# Mutations in a nanobody directed at an archaeal Sm-like protein

The target was a putative snRNP Sm-like protein from Archaea.

Target sequence: MSGQQNVQRPLDALGKATNSPVLIKLKGDREFRGILTSFDLHMNLVLNDAEELKDGQVERRLGTVLIRGDNIVYISP

Starting nanobody, numbered sequentially along the chain: QVQLQESGGGLVQAGGSLRLSCTVSGRTSSNFVLGWFRQAAGKGREFVAAMFWSDGSTYHTDSVKGRFTISKDSAKNTMYLQMNSLKPEDTAVYYCAHLSDGGVYVLLEGADNWGQGTQVTVSS

Predicted complex (target, then binder):
């Protein structure tokens, strides 16, 4: 066991992060941040005020996005 | 090419109901999102509700949650927006939009096709 905060279950972490900023890493080295407004049991997410990042910097401002859970590498509340 | 045809808009009194329809035709993938958006006079277009077509999962903006319901009839390739308890601030042109699969669906900027829009006017 690594002892990291990732021992929390993903749904518990998402519940705490609702209406708060999150950082999302997707497959293909894509990163997004935004306000988490909704999620489901498949980890599909809705973000408001979402931004796509490249090398830690805002590349695009996207508004509202839906993200399929099967593309998520990690979520950082 | 995907084509979208909206219907069901009109004039309604506050507290009333309307049902909008959006029929999808043309070539579609098995994984796409259909969304409802609206644009009030002098304002930008905003997200209202969306559906992952394949599994029927739905999402609504907070201002319509509990009042609007998105649903589909797969046999008719039609998405619906049932709008209940309408308020004057719901007055807008409502648009249906199609977003193709990419794992991330940018609900406004990522739409690859739009319908023509249907006017909903809610009087007090």
């Amino acid at each position: 066991m690594s002892g990291q905060q990732n021992v929390q279950r993903p749904l518990d972490a998402l519940g705490k992060a609702t209406n708060s900023p999150v950082l999302i890493k997707l497959k293909g080295d894509r990163e997004f941040r935004g306000i988490l407004t909704s999620f489901d049991l498949h980890m599909n997410l809705v973000l408001n005020d979402a931004e796509e990042l490249k090398d830690g910097q805002v590349e695009r401002r996207l508004g509202t996005v839906l993200i399929r859970g099967d593309n998520i590498v990690y979520i950082s509340p | 090419q995907v084509q979208l045809q909206e219907s069901g808009g009109g004039l309604v009194q506050a507290g009333g109901s309307l049902r909008l329809s959006c029929t999808v035709s043309g070539r579609t993938s098995s994984n796409f999102v259909l969304g409802w958006f609206r644009q009030a006079a002098g304002k930008g277009r905003e997200f209202v509700a969306a559906m992952f077509w394949s599994d029927g999962s739905t999402y609504h903006t907070d201002s319509v949650k509990g009042r609007f319901t998105i649903s589909k009839d797969s046999a008719k390739n039609t998405m619906y927006l049932q709008m209940n308890s309408l308020k004057p601030e719901d007055t807008a042109v409502y648009y249906c939009a199609h977003l193709s699969d990419g794992g991330v669906y940018v609900l406004l900027e990522g739409a690859d096709n739009w319908g023509q829009g249907t006017q909903v006017t809610v009087s007090s």

All structures and changes in binding described here came from computation rather than measurement.

## Design 1: Gly103Trp

The predicted effect of Gly103Trp on binding, judged against the starting nanobody, was a large reduction. Gly103, in the binder's CDR3, had formed a hydrogen bond between its backbone and that of target Arg68, whereas the tryptophan variant could not be placed reliably on the target. Glycine allows close approach and unusual backbone angles, and a bulky indole may have been incompatible with either. The starting nanobody remained the current lead.

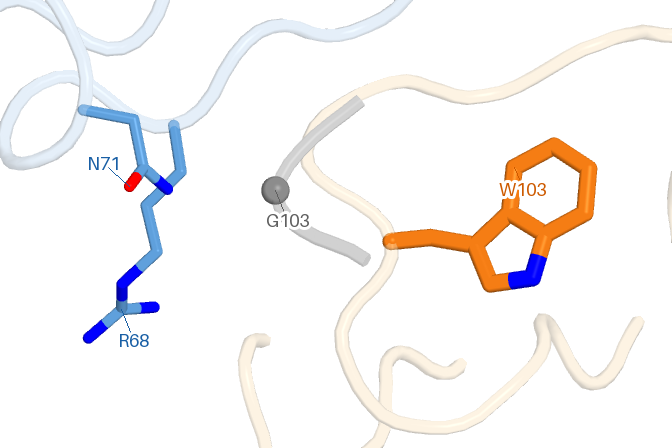
The Gly103Trp site with target Arg68 and Asn71, showing the old side chain in gray, the new one in orange and target residues in blue. Throughout, dashed lines are the polar contacts of just the one model drawn; the text follows the consensus of the predictions, so the two can differ.

## Design 2: Gly102Ala

Engineered into the current lead, Gly102Ala probably loosened predicted binding, and it was not retained. This CDR3 position only grazed target Arg30 and Asn71, whether it held glycine or alanine. The contacts therefore offered no explanation, although a loss of loop flexibility was one possibility.

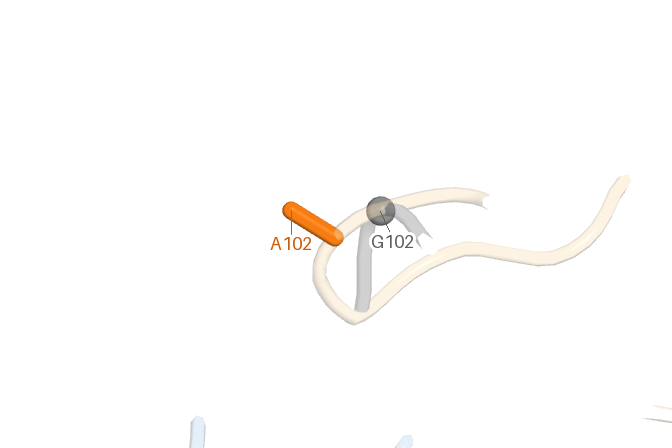
The Gly102Ala site, with no target residue near enough to be drawn.

## Design 3: Phe52Val and Tyr105Thr

Swapping in Phe52Val and Tyr105Thr left the nanobody a much weaker predicted binder. Phe52 of CDR2 had rested against target Asn44, Leu66 and Arg68. Tyr105 of CDR3 had also lain against Leu66 and Arg68, with its backbone hydrogen-bonded to that of Leu66.

The variant had no dependable binding mode and was discarded. Aromatic rings suit a surface made of leucine and the long arginine side chain, which the short, branched replacements presumably covered poorly. The loss could not be apportioned between the mutations.

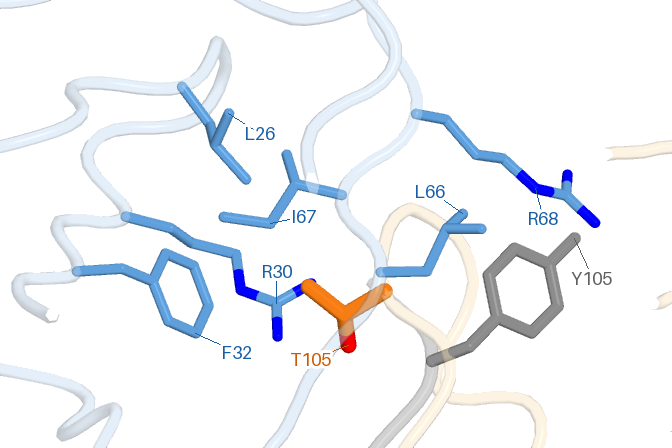
The Tyr105Thr site, with target residues including Phe32, Leu66 and Arg68.

## Design 4: Glu109Gly

Under the Glu109Gly variant, interaction with the target was predicted to be strongly disfavoured, and the current lead was kept. Glu109, in the binder's CDR3, had made no persistent contact with the target, yet its replacement left the position of the nanobody uncertain. Direct contacts did not account for this. Glycine may have made the loop too flexible, or removed a charge that complemented nearby target arginines.

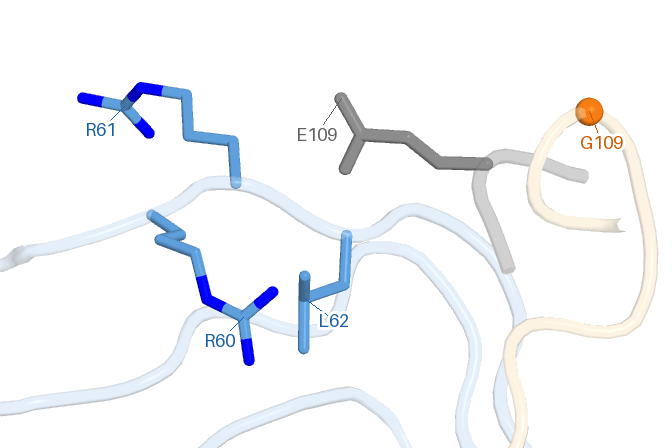
The Glu109Gly site, with target Arg60, Arg61 and Leu62.

## Design 5: Phe52Ile and Val104Ala

The combined effect of Phe52Ile and Val104Ala was a reduction in predicted binding. The binder's Phe52 had covered target Asn44, Leu66 and Arg68, while Val104 of CDR3 had sat against the hydrophobic target residues Phe32, Val65 and Ile67. No convincing complex emerged for the variant. Both mutations preserved nonpolar character but reduced side-chain size, so either could have left the interface underpacked. Neither was carried forward.

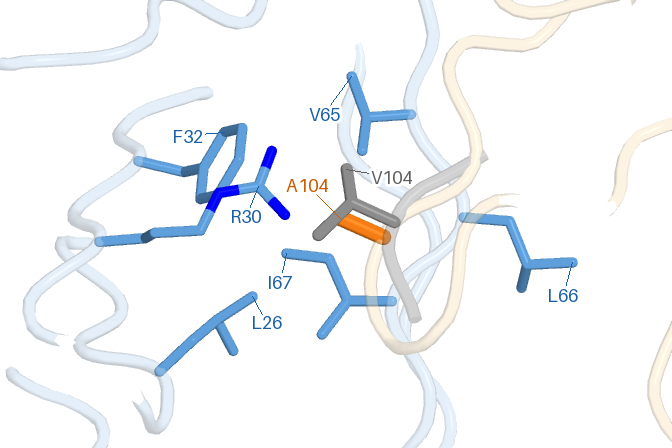
The Val104Ala site, with target residues including Phe32, Val65 and Ile67.

## Design 6: Phe52Arg

Introduced alone into the current lead, Phe52Arg greatly loosened predicted binding and was rejected. The phenyl ring had lain against target Asn44, Leu66 and Arg68, but the model found no settled arrangement with arginine in its place. A positive charge beside target Arg68 would be expected to repel it, and a flexible chain would be a poor substitute for a flat ring over Leu66.

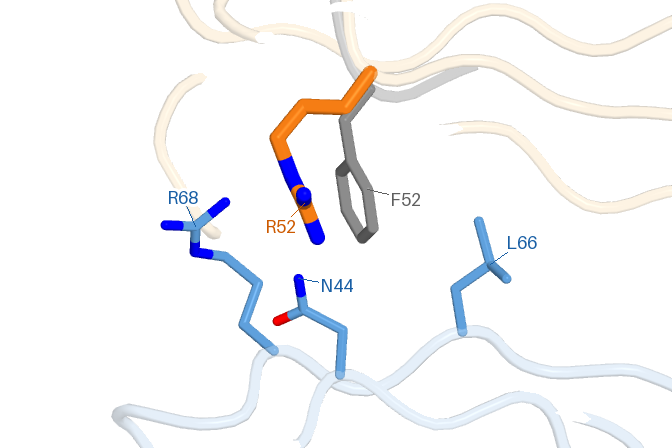
Phe52Arg overlaid on the current lead's pose, with target Asn44, Leu66 and Arg68.

## Design 7: Tyr59Arg

Swapping in Tyr59Arg made the nanobody a weaker predicted binder, so tyrosine stayed. In CDR2, Tyr59 had packed against target Ser38, Val46 and Leu66 and formed a hydrogen bond with Asp40. Arginine could in principle have paired with that aspartate, but the variant yielded no reliable complex. The site appeared to need the ring's nonpolar surface more than a complementary charge.

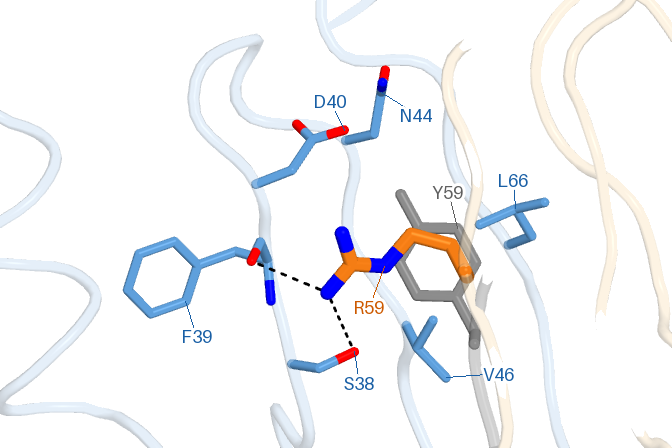
The Tyr59Arg site, with target residues including Ser38, Asp40, Val46 and Leu66.

## Design 8: Tyr59Lys

With Tyr59Lys, the modelled interaction was heavily disfavoured, and the current lead was unchanged. The tyrosine's hydrogen bond to target Asp40 and its packing on Ser38, Val46 and Leu66 again gave way to an undefined binding mode. Lysine, like arginine, would bring a charge close to the hydrophobic Val46 and Leu66, and its narrow chain would probably fill the space less well than a ring.

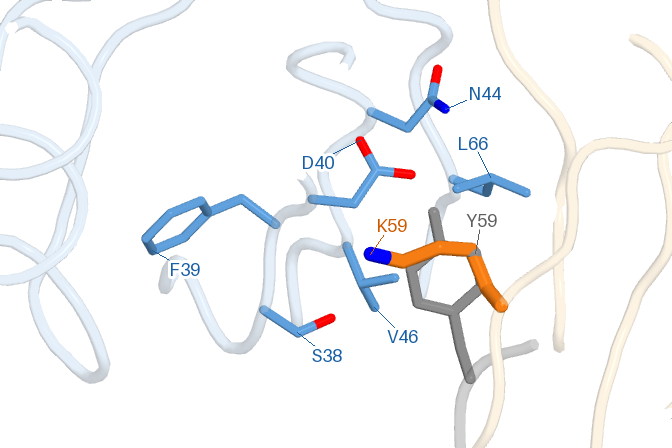
The Tyr59Lys site, with target residues including Asp40, Val46 and Leu66.

## Design 9: Tyr59Met and Tyr105Asn

Judged against the current lead, Tyr59Met with Tyr105Asn reduced predicted binding and was set aside. Both binder tyrosines had touched target Leu66, with Tyr59 also hydrogen-bonding to Asp40 and Tyr105 lying against Arg68. The variant could not be docked with any certainty. Methionine is hydrophobic but lacks a hydroxyl, while asparagine is polar and offers little packing surface, so either change might have been responsible.

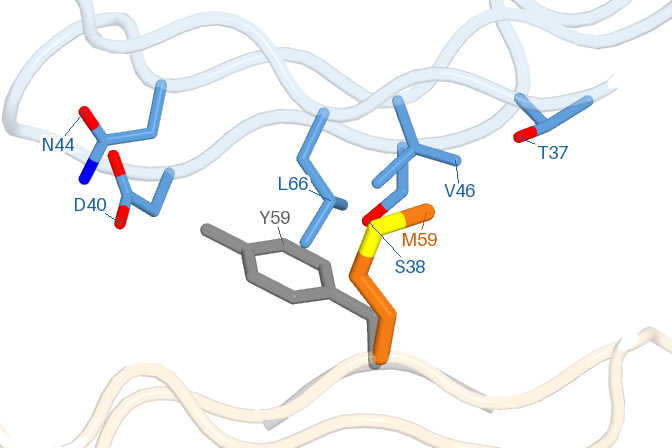
Tyr59Met overlaid on the current lead's pose, with target residues including Asp40, Val46 and Leu66.

## Design 10: Phe52Ser

Engineered into the current lead, Phe52Ser sharply weakened predicted binding and was not kept. Serine was probably too small to reproduce the phenylalanine's packing against target Asn44, Leu66 and Arg68, and no trustworthy pose was obtained. Together with the arginine result, and consistent with the paired mutations to valine and isoleucine, this suggested a preference for an aromatic ring at binder position 52.

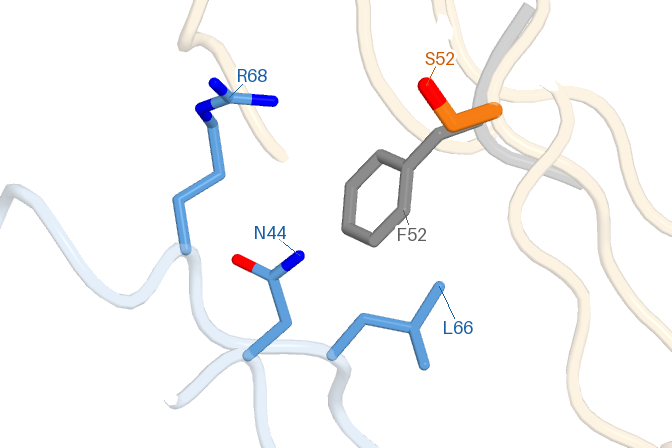
Phe52Ser overlaid on the current lead's pose, with target Asn44, Leu66 and Arg68.

## Design 11: Val104Thr

Swapping in Val104Thr left the nanobody a stronger predicted binder, and this design became the current lead. Valine had packed against target Phe32, Val65 and Ile67. Threonine, similar in shape but bearing a hydroxyl, instead formed a hydrogen bond with target Arg30, and the nanobody shifted on the target.

In CDR3, Gly103 and Tyr105 lost their backbone hydrogen bonds to target Arg68 and Leu66 respectively, and Tyr105 moved against Phe32, which the valine had vacated. In CDR2, Phe52 lost contact with target Asn44, while Ser57 gained a hydrogen bond to Arg68 and Tyr59 to Ser38. The benefit may thus have come from the rearranged interface as much as from the hydroxyl itself.

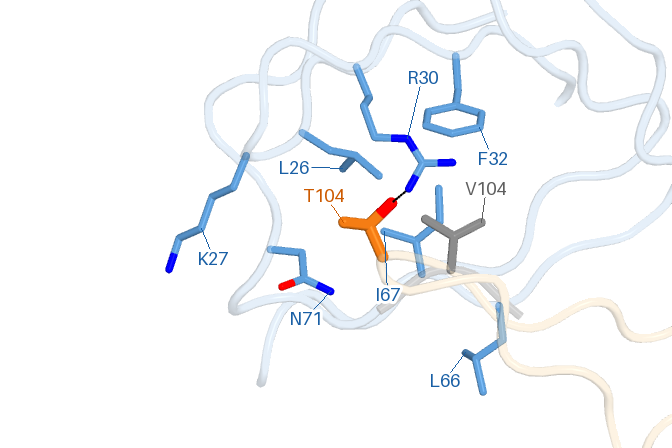
The Val104Thr site, with target residues including Leu26, Arg30, Phe32 and Ile67.

## Design 12: Tyr59Asn

Under the Tyr59Asn variant, binding was predicted to be strongly disfavoured, and the Val104Thr design remained the current lead. In the shifted pose, the binder's Tyr59 had hydrogen-bonded to target Ser38 and the backbone of Phe39 while packing against Asp40, Asn44, Val46 and Leu66. The asparagine variant had no well-defined placement. Although an amide can form hydrogen bonds, this one was probably too short to span the polar and hydrophobic parts of the site.

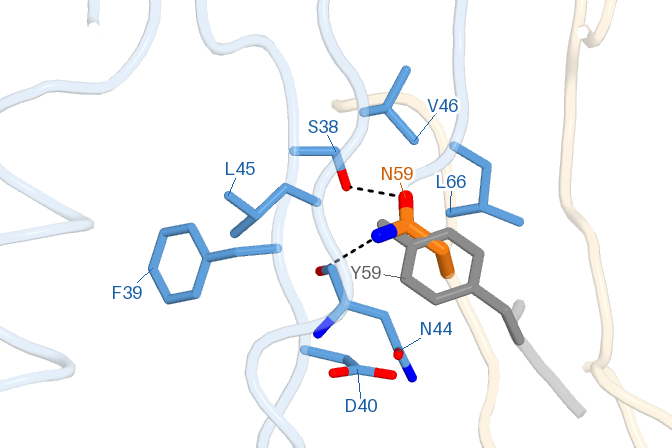
The Tyr59Asn site, with target residues including Ser38, Phe39, Val46 and Leu66.

## Design 13: Ser57Glu and Thr104Asp

The joint effect of Ser57Glu and Thr104Asp was an improvement in predicted binding, and both entered the current lead. In CDR3, Asp104 replaced the threonine's hydrogen bond to target Arg30 with a salt bridge, and packed against Leu26 and Arg30. In CDR2, Ser57 had hydrogen-bonded to target Arg68. The longer Glu57 hydrogen-bonded to His42 and Asn44 and lay against His42 and Arg68.

The binder's Glu109 also gained a hydrogen bond to the backbone of target Thr64. These additions apparently outweighed the approach of like charges, with binder Glu57 near target Asp40 and binder Asp55 near target Asp70. Neither mutation could be credited separately.

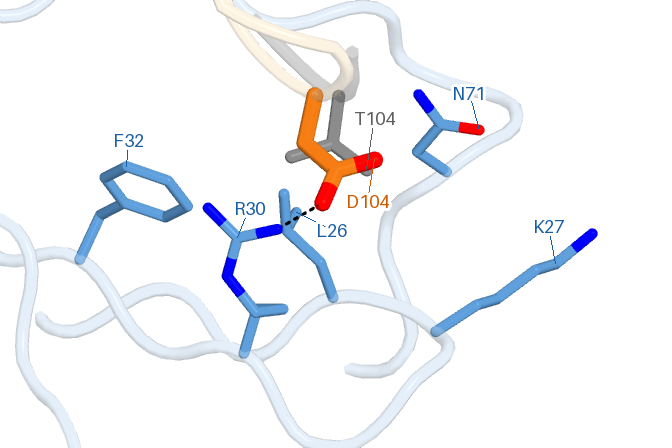
The Thr104Asp site, with target residues including Leu26, Lys27 and Arg30.

## Design 14: Asp104Phe

Engineered into the current lead, Asp104Phe tightened predicted binding and was carried forward. The salt bridge to target Arg30 disappeared, but phenylalanine kept the packing against Leu26 and Arg30 and extended it to Lys27 and Asn71.

Lysine and arginine have long aliphatic stems against which a ring can rest, and an exposed salt bridge often contributes little because water competes for both partners. Since threonine and aspartate had also been accommodated, the site appeared to accept polar partners for Arg30 while rewarding broader surface coverage.

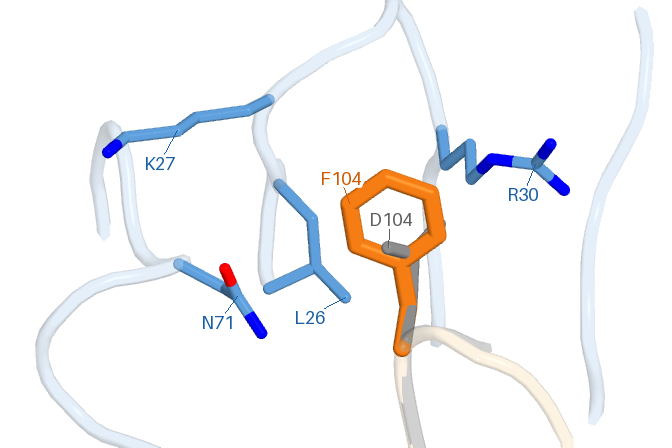
The Asp104Phe site, with target Leu26, Lys27, Arg30 and Asn71.

## Design 15: Tyr59His

Swapping in Tyr59His produced a weaker predicted binder, and tyrosine was retained. Histidine hydrogen-bonded to target Ser38 and Asp40 and preserved much of the packing, but it lost the tyrosine's contact with Val46 and its hydrogen bonds to the backbones of Ser38 and Phe39.

Elsewhere, binder Phe104 lost contact with target Leu26, and Glu109 lost its bond to the Thr64 backbone. A new hydrogen bond from the backbone of binder Thr58 to target Asn44, and relief of the like-charge pairing at Asp55, evidently did not compensate. The smaller ring seemed to lack the reach of tyrosine.

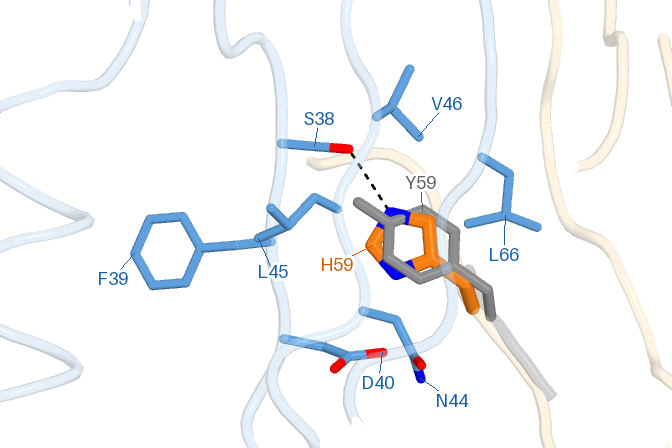
The Tyr59His site, with target residues including Ser38, Phe39, Asp40 and Val46.

## Design 16: Glu57Leu

Under the Glu57Leu variant, the predicted interaction was essentially unaffected, and the current lead kept its glutamate. Leucine gave up the hydrogen bonds to target His42 and Asn44, but it packed against Asn44 and Arg68 and removed the negative charge near Asp40. These changes may have cancelled, suggesting that the glutamate's polar contacts were dispensable.

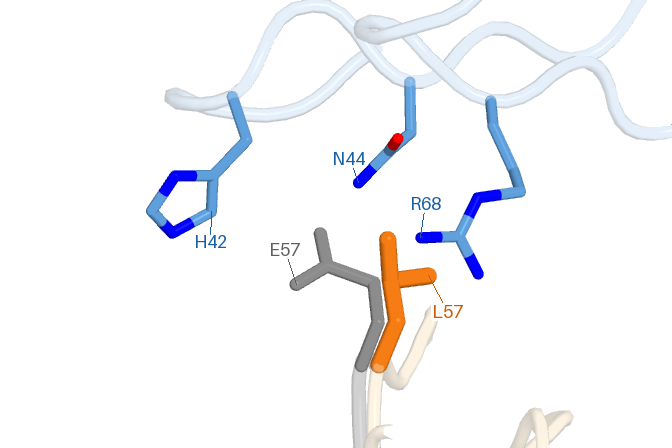
The Glu57Leu site, with target His42, Asn44 and Arg68.

## The final nanobody and the target's preferences

The best design was design 14, which differed from the start by Ser57Glu and Val104Phe and was predicted to bind far better, with a confidently modelled interface.

Final sequence: QVQLQESGGGLVQAGGSLRLSCTVSGRTSSNFVLGWFRQAAGKGREFVAAMFWSDGETYHTDSVKGRFTISKDSAKNTMYLQMNSLKPEDTAVYYCAHLSDGGFYVLLEGADNWGQGTQVTVSS

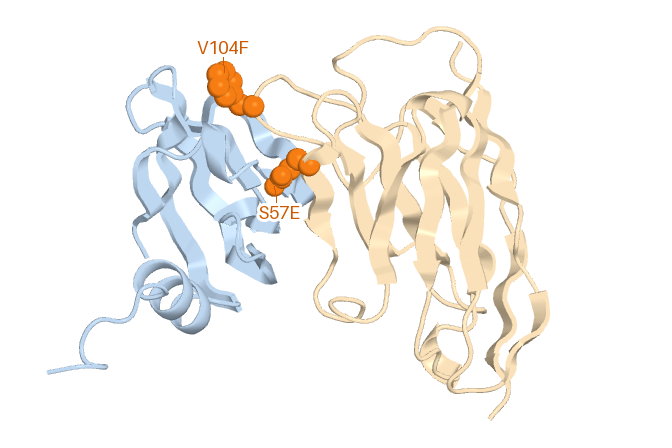
The final complex, with the target in pale blue, the binder in pale orange and side chains that differ from the start as orange spheres.

The predictions favoured aromatic side chains at the main contact positions. Binder position 59 was best served by tyrosine, which combined packing on target Val46 and Leu66 with hydrogen bonds to Ser38 and Phe39. Phenylalanine suited position 52, over target Leu66 and Arg68, and position 104, against Leu26, Lys27, Arg30 and Asn71. Tyr105 covered target Phe32, Leu62 and Val65, although it was never mutated alone.

The final model also paired CDR3 with a target strand, through backbone hydrogen bonds from binder Val106 to target Leu66 and from Leu108 to Thr64. Leu108 added hydrophobic packing, and Glu109 hydrogen-bonded to Thr64. Binder Asp55 formed a salt bridge with target Arg68, and framework Lys65 bonded to the backbone of target Phe39. Position 57 accepted glutamate and leucine about equally.

The predictions argued against smaller or positively charged replacements at binder positions 52 and 59. In the starting pose, they also disfavoured tryptophan at 103, glycine at 109 and probably alanine at 102. Overall, they favoured preserving the CDR3 backbone and covering the target's surface with rings, even where its charged residues seemed to invite a salt bridge.